# Side-chain replacements in a minibinder against Pcc1

The target is transcription factor Pcc1 from Nitrososphaerota.

Target sequence: MDVPFSSSAEAKAVVKALIPDNVNFPKGLSMRIFSKGATLAIQLTGKNVPAATVLSTLDEVLEHISISKKVMAD

Starting binder: SLEKLIAALEEIERLTDDFLRDVRKMVETFFKAQQKEDGVSEEEAAEEERMLDGFLEKAKGIFIDILLLTLAKANS

Modelled complex:
């Protein structure tokens, strides 16, 4: 899943801001977050993870992306 | 101008629809793989679909906010 930004520097900064949250993922769920040019890419992998847990994790990641974007606009 | 605003809103709508389609596909593929392994009941599958629909509505709002911030930055 790809989220566009205005520049590669912005996408890279948002990825860096999200790295601490990557260590809090539920057991069995892994998410790769990296920049591809001006686009933030998210890859989901996992095994034996409840559907509610997967969706809650994705919701938190999207909210963090939005918050990071707002902080950088300041 | 009004024309630029309307064009930007139409572009946001198109990008949002494409984003939601891709996210739905990603999550549905993930759920199907787990359903085959675990033998999920019809009731559990229906609940997963309801949760996915609710998540996608929430994700739509977040994605639109991100696009609006991107456009504001590009114009300022």
């Amino acid at each position: 899943m790809d989220v566009p930004f205005s520049s590669s520097a912005e996408a890279k900064a948002v990825v860096k801001a999200l790295i601490p949250d990557n260590v809090n993922f539920p057991k069995g769920l892994s998410m790769r977050i990296f920049s591809k040019g001006a686009t933030l890419a998210i890859q989901l992998t996992g095994k034996n993870v409840p559907a509610a847990t997967v969706l809650s994790t994705l919701d938190e990641v999207l909210e963090h992306i939005s918050i990071s974007k707002k902080v950088m606009a300041d | 101008s009004l024309e630029k605003l309307i064009a930007a809103l139409e572009e946001i709508e198109r990008l949002t629809d494409d984003f939601l389609r891709d996210v739905r596909k990603m999550v549905e593929t993930f759920f199907k793989a787990q359903q085959k392994e675990d033998g999920v009941s019809e009731e559990e599958a229906a609940e997963e679909e309801r949760m996915l629909d609710g998540f996608l509505e929430k994700a739509k709002g977040i994605f639109i906010d991100i696009l609006l911030l991107t456009l504001a930055k590009a114009n300022s």

All structures are computer models, and all effects on binding are predictions from scoring those models, not measurements.

Trial 1. V23E/D38I, in the binder's first helix, is predicted to be harmless but no help, so the starting design remains the incumbent. Glu23 lies against target Met1 as valine did, perhaps through the nonpolar stem of its side chain. Ile38 rests on target Asn48, which Asp38 only grazed.

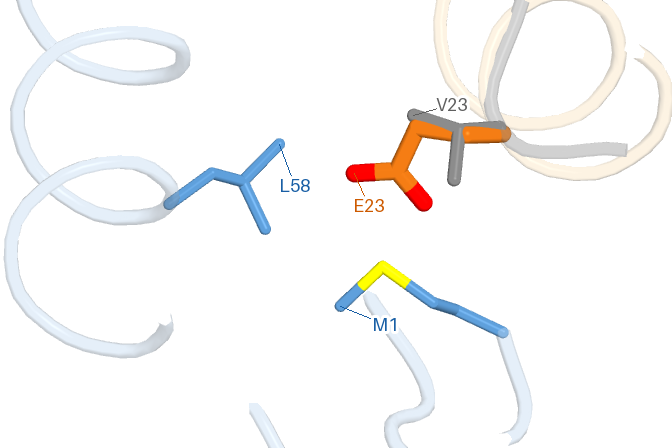
V23E beside target Met1 and Leu58, with the old side chain in gray, the new one in orange and target residues in blue. Here and below, any dashes link polar atoms that lie close in one sampled model; only those that persist from model to model count as bonds in the text.

Trial 2. K73E, near the end of the binder's second helix, raises predicted affinity and gives a new incumbent. Lys73 formed a salt bridge with target Glu10. Glu73 pairs with target Lys69 instead and hydrogen bonds to target Ser6. These interactions appear to outweigh the cost of placing a negative charge near Glu10.

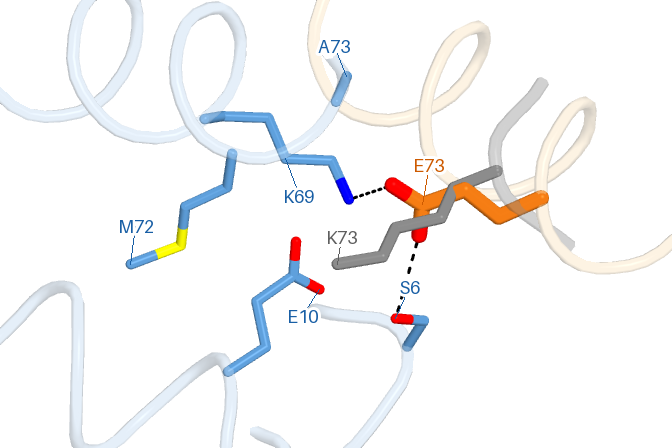
K73E with target Ser6, Glu10 and Lys69.

Trial 3. I66A/T70R, in the second helix, is far inferior by the score and is dropped. In the incumbent, Ile66 contacts target Val3, while Thr70 touches target Ser6 and hydrogen bonds to target Lys69. The variant cannot be placed reliably, so its contacts are unknown. Alanine may give up nonpolar packing, and arginine may be repelled by Lys69, but the two effects cannot be separated.

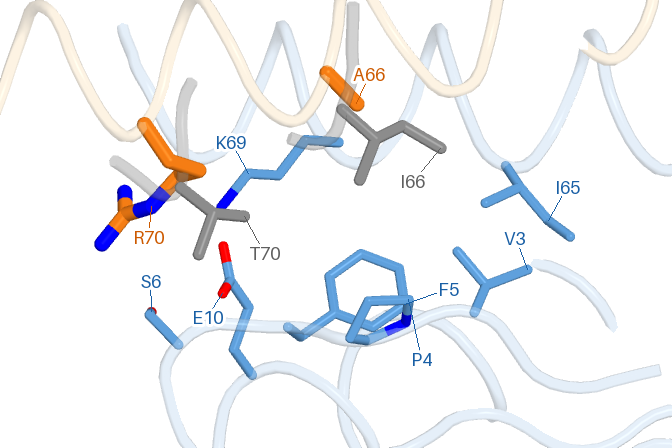
I66A/T70R laid onto the incumbent's pose, near target Val3, Ser6 and Lys69.

Trial 4. F30I/K58R, with one replacement in each helix, is predicted to be helpful, and both are kept. Ile30 occupies the same patch as phenylalanine, formed by target Leu44, Thr45, Gly46 and Val54. Lys58 formed salt bridges with target Asp59 and Glu63, and Arg58 retains the one to Asp59. Binder Met26 gains contact with target Gln43, and binder Val27 with target Leu55. The smaller Ile30 may let the first helix settle more snugly, although either replacement could account for the gain.

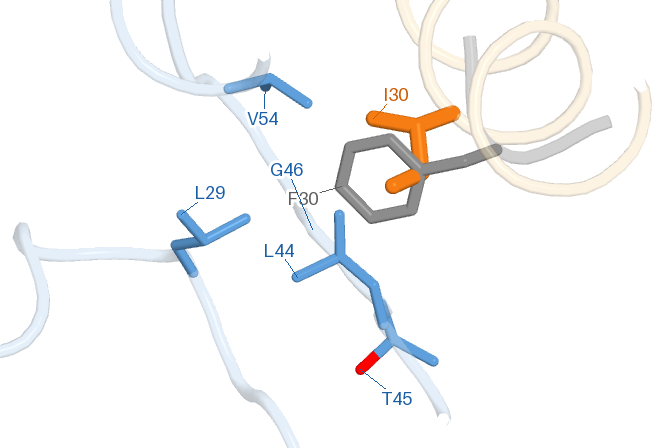
F30I against target Leu44, Thr45, Gly46 and Val54.

Trial 5. With I30D/L52I, predicted affinity is much lower, and the incumbent stands. The variant has no dependable modelled pose. Binder Leu52, in the second helix, only brushed target Leu55, whereas Ile30 covered the largely nonpolar patch around target Leu44 and Val54. Burying a charge there is the likelier cause, though it is not tested alone.

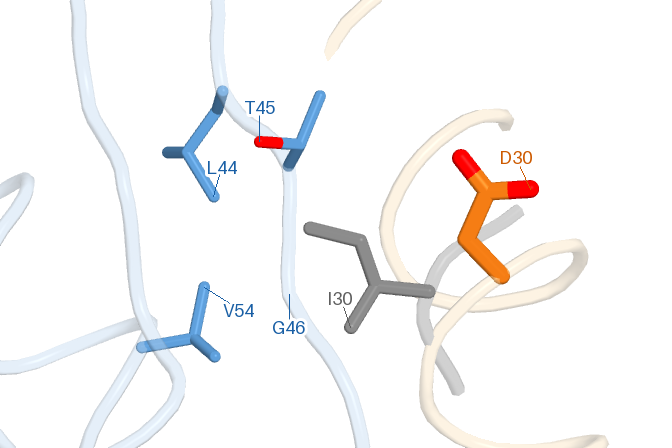
I30D with target Leu44, Thr45, Gly46 and Val54.

Trial 6. F19R/E73Y is predicted to be very harmful and is not kept. In the first helix, Arg19 trades phenylalanine's packing against target Met1 for a hydrogen bond to the backbone of target Asp2. Tyr73 touches target Ala73 but lacks glutamate's links to target Ser6 and Lys69. Either loss could matter, and contacts also shift elsewhere along both helices.

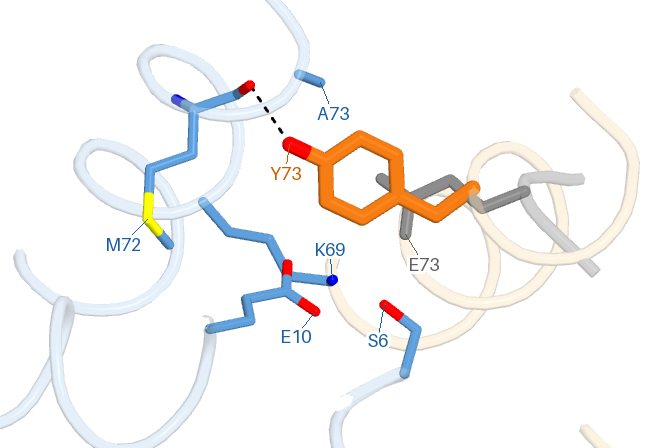
E73Y among target Ser6, Glu10, Lys69 and Ala73.

Trial 7. F55A/I66Q, in the second helix, is far inferior by the score, leaving the incumbent in place. Binder Phe55 spanned target Leu55, Leu58, Asp59 and Leu62, and Ile66 met target Val3 and Ser66. No trustworthy pose emerges for the variant. Both replacements remove hydrophobic surface, which plausibly loosens the helix at two places.

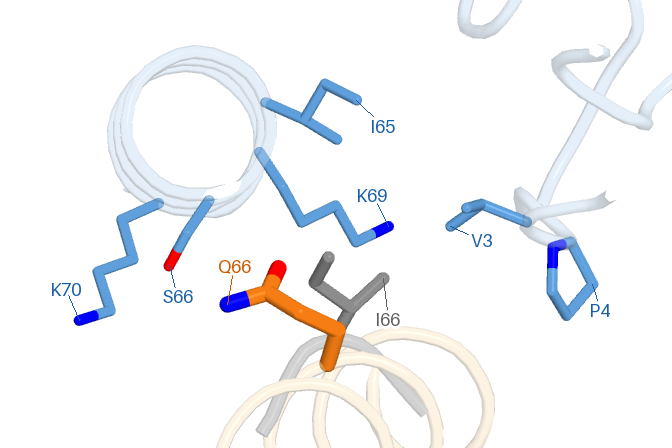
I66Q laid onto the incumbent's pose, near target Val3, Ile65 and Ser66.

Trial 8. I66E alone lowers predicted affinity sharply and is rejected. Glu66 touches target Ile65 in place of Val3 and Ser66. Binder Val27, Met51 and Ile62 also lose their respective contacts with target Leu55, Ala52 and Glu63. This suggests that position 66 needs a nonpolar side chain, in keeping with the alanine and glutamine variants.

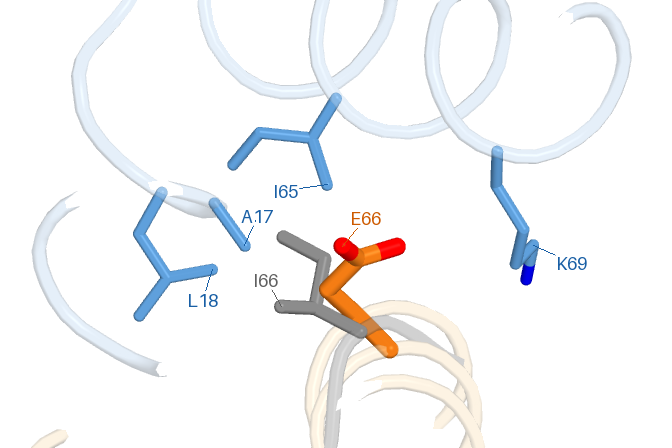
I66E with the old binder laid onto the new pose, near target Ala17, Leu18, Ile65 and Lys69.

Trial 9. M26L/F31Y, in the first helix, is predicted to be strongly harmful and is discarded. Met26 reached target Met1, Gln43, Leu44 and Leu58, but Leu26 reaches only Leu44. Tyr31 keeps target Ala51 while losing phenylalanine's contacts with Val54 and Leu55. A shorter branched chain or an added hydroxyl may fit poorly on this surface, conservative as both changes look.

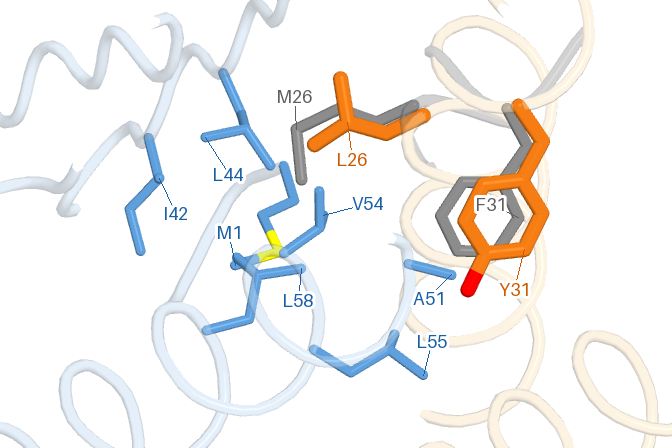
M26L/F31Y with target Met1, Leu44, Ala51, Val54, Leu55 and Leu58.

Trial 10. L67Q, in the second helix, is superior by the score and joins the incumbent. Gln67 preserves leucine's contact with target Pro4 and adds a hydrogen bond to that residue's backbone, the probable source of the gain. Nearby, binder Ile66 picks up target Phe5, while binder Thr70 shifts its packing from Phe5 to Ser6.

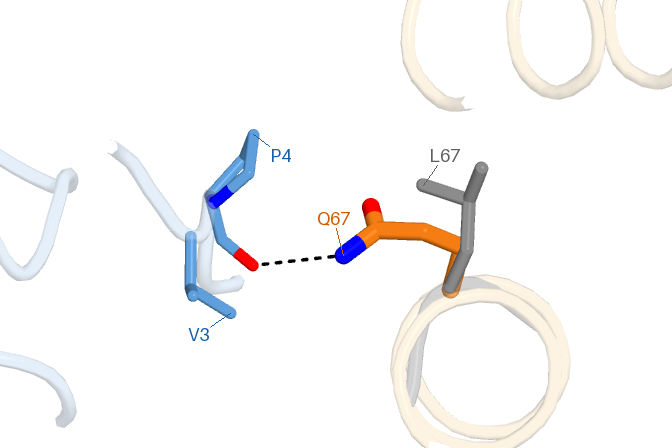
L67Q beside target Val3 and Pro4.

Trial 11. For D38N/T70N, predicted affinity is higher, and both replacements are carried forward. Asn38, like aspartate, scarcely reaches target Asn48. Asn70 keeps threonine's hydrogen bond to target Lys69, lies against target Phe5, and adds hydrogen bonds to the backbone of target Pro4 and Ser6 and to the Ser6 side chain. That network is the more plausible explanation, although T70N is not isolated.

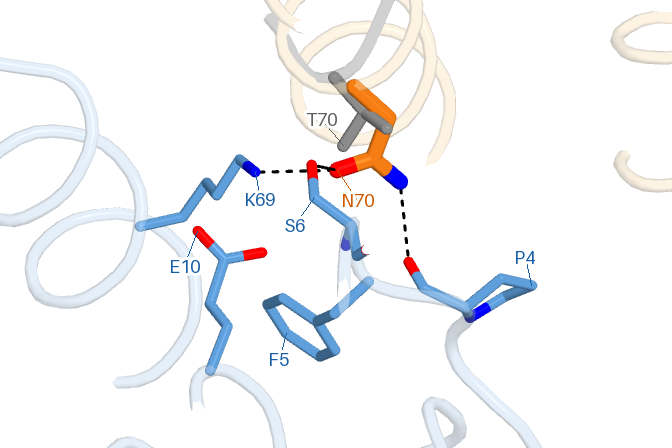
T70N with target Pro4, Phe5, Ser6 and Lys69.

Trial 12. F55I/Q67W is inferior by the score, and the incumbent is retained. Ile55 still contacts target Leu55, Leu58 and Asp59 but falls short of Leu62. Trp67 makes no consistent contact with the target, giving up glutamine's packing and hydrogen bond at Pro4. Both the shorter reach and the missing bond may contribute.

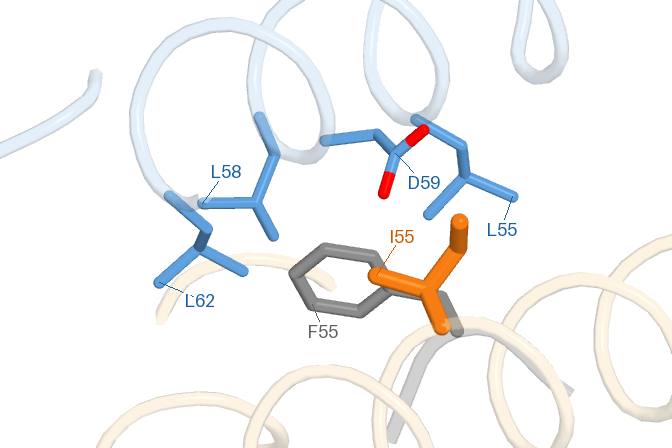
F55I against target Leu55, Leu58, Asp59 and Leu62.

Trial 13. Q67Y/L69Q, in the second helix, is predicted to be harmful and is set aside. Tyr67 touches target Pro4 without the backbone hydrogen bond, and binder Phe63 loses target Val3. Gln69 contacts target Lys69 as leucine did. The contacts point toward position 67, without excluding an effect at 69.

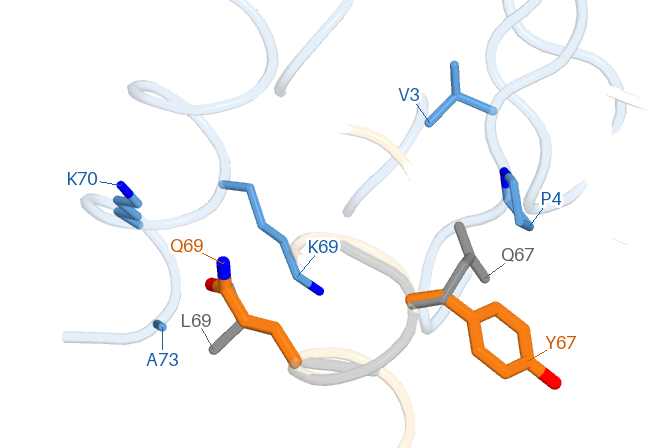
Q67Y/L69Q near target Val3, Pro4, Lys69 and Lys70.

Trial 14. E37D, in the first helix, leaves predicted affinity essentially unchanged and is not adopted. Glu37 only skimmed target Lys47 and Asn48, and the shorter Asp37 has no stable contact, as might be expected of a peripheral position. Binder Leu69 gains contact with target Ala73, to no evident benefit.

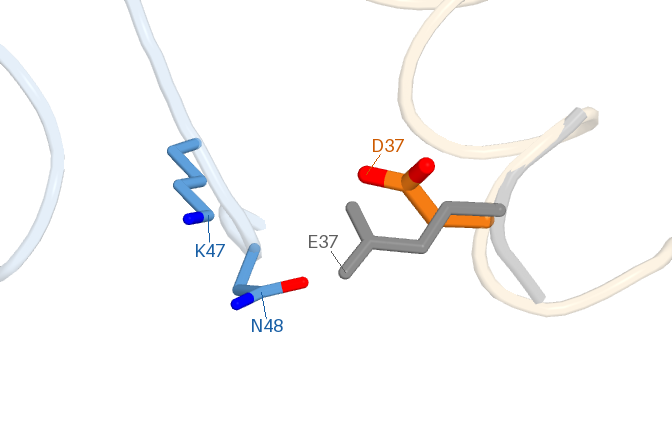
E37D near target Lys47 and Asn48.

Trial 15. I66M/N70Q gives lower predicted affinity, so the incumbent stays. Met66 keeps target Val3 and Lys69 and exchanges Phe5 for Ile65 and Ser66. Gln70 still bonds to target Lys69 and the Ser6 backbone, but not to the Pro4 backbone or the Ser6 side chain. Binder Gln67 and Glu73 also lose their hydrogen bonds to Pro4 and Ser6, respectively. One or both of the longer side chains may displace this polar network.

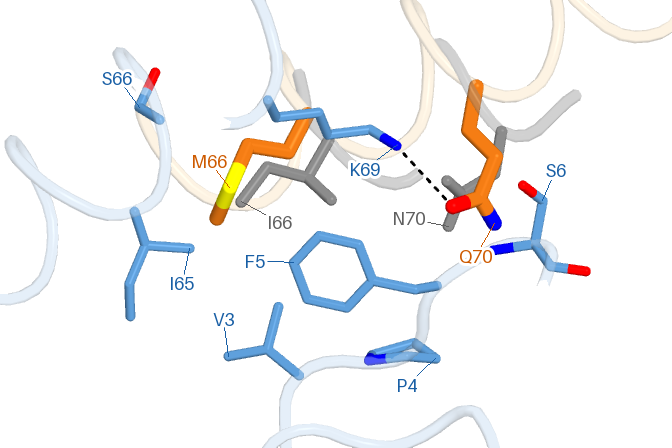
I66M/N70Q with target Val3, Pro4, Phe5, Ser6, Ile65, Ser66 and Lys69.

Trial 16. F55D/N70T is far inferior by the score and is rejected. Of phenylalanine's packing partners, Asp55 keeps only target Leu55, and it brings a negative charge close to target Asp59. Thr70 retains the hydrogen bond to target Lys69 but loses those to Pro4 and Ser6. Since earlier incumbents tolerated threonine, Asp55 probably accounts for much of the drop.

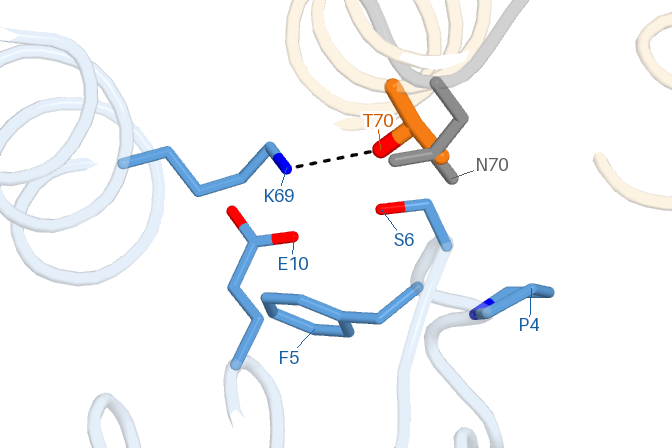
N70T with target Pro4, Phe5, Ser6 and Lys69.

The best design overall carries F30I/D38N/K58R/L67Q/T70N/K73E. It is far superior to the starting design by the score, and its interface is modelled with confidence.

Final binder: SLEKLIAALEEIERLTDDFLRDVRKMVETIFKAQQKENGVSEEEAAEEERMLDGFLERAKGIFIDIQLLNLAEANS

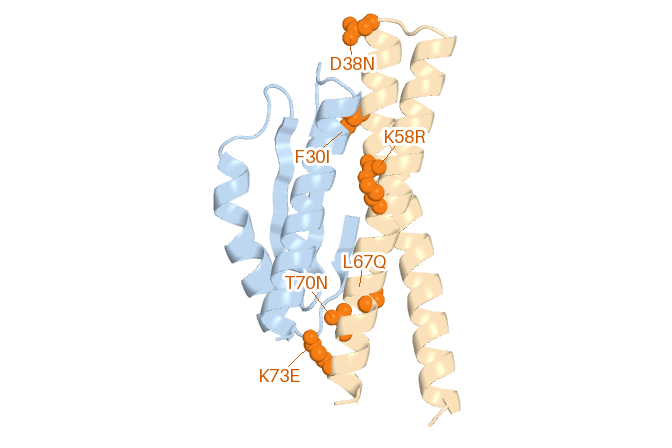
The final complex, with the target in pale blue, the binder in pale orange and side chains that differ from the start as orange spheres.

Against this target, the predictions favor a broad hydrophobic face with a polar network at one end. On the binder's first helix, they favor Phe19 and flexible Met26 against target Met1, Ile30 against target Leu44 and Val54, and Phe31 against target Ala51, Val54 and Leu55. On the second, they favor a large nonpolar Phe55 across target Leu55, Leu58 and Leu62, a positive residue at 58 beside target Asp59, and Ile66 against target Val3. The polar network uses the amides of binder Gln67 and Asn70 to engage the target backbone at Pro4 and Ser6, with binder Glu73 pairing with target Lys69. Binder positions 37 and 38 appear to matter little.

The predictions disfavor charge at binder positions 19, 30, 55 and 66, smaller side chains at 55 and 66, aromatic rings at 67 and 73, longer side chains at 70, and the M26L/F31Y pair. Of these warnings, only the one against glutamate at 66 rests on a single replacement, and the rest are inferred from pairs.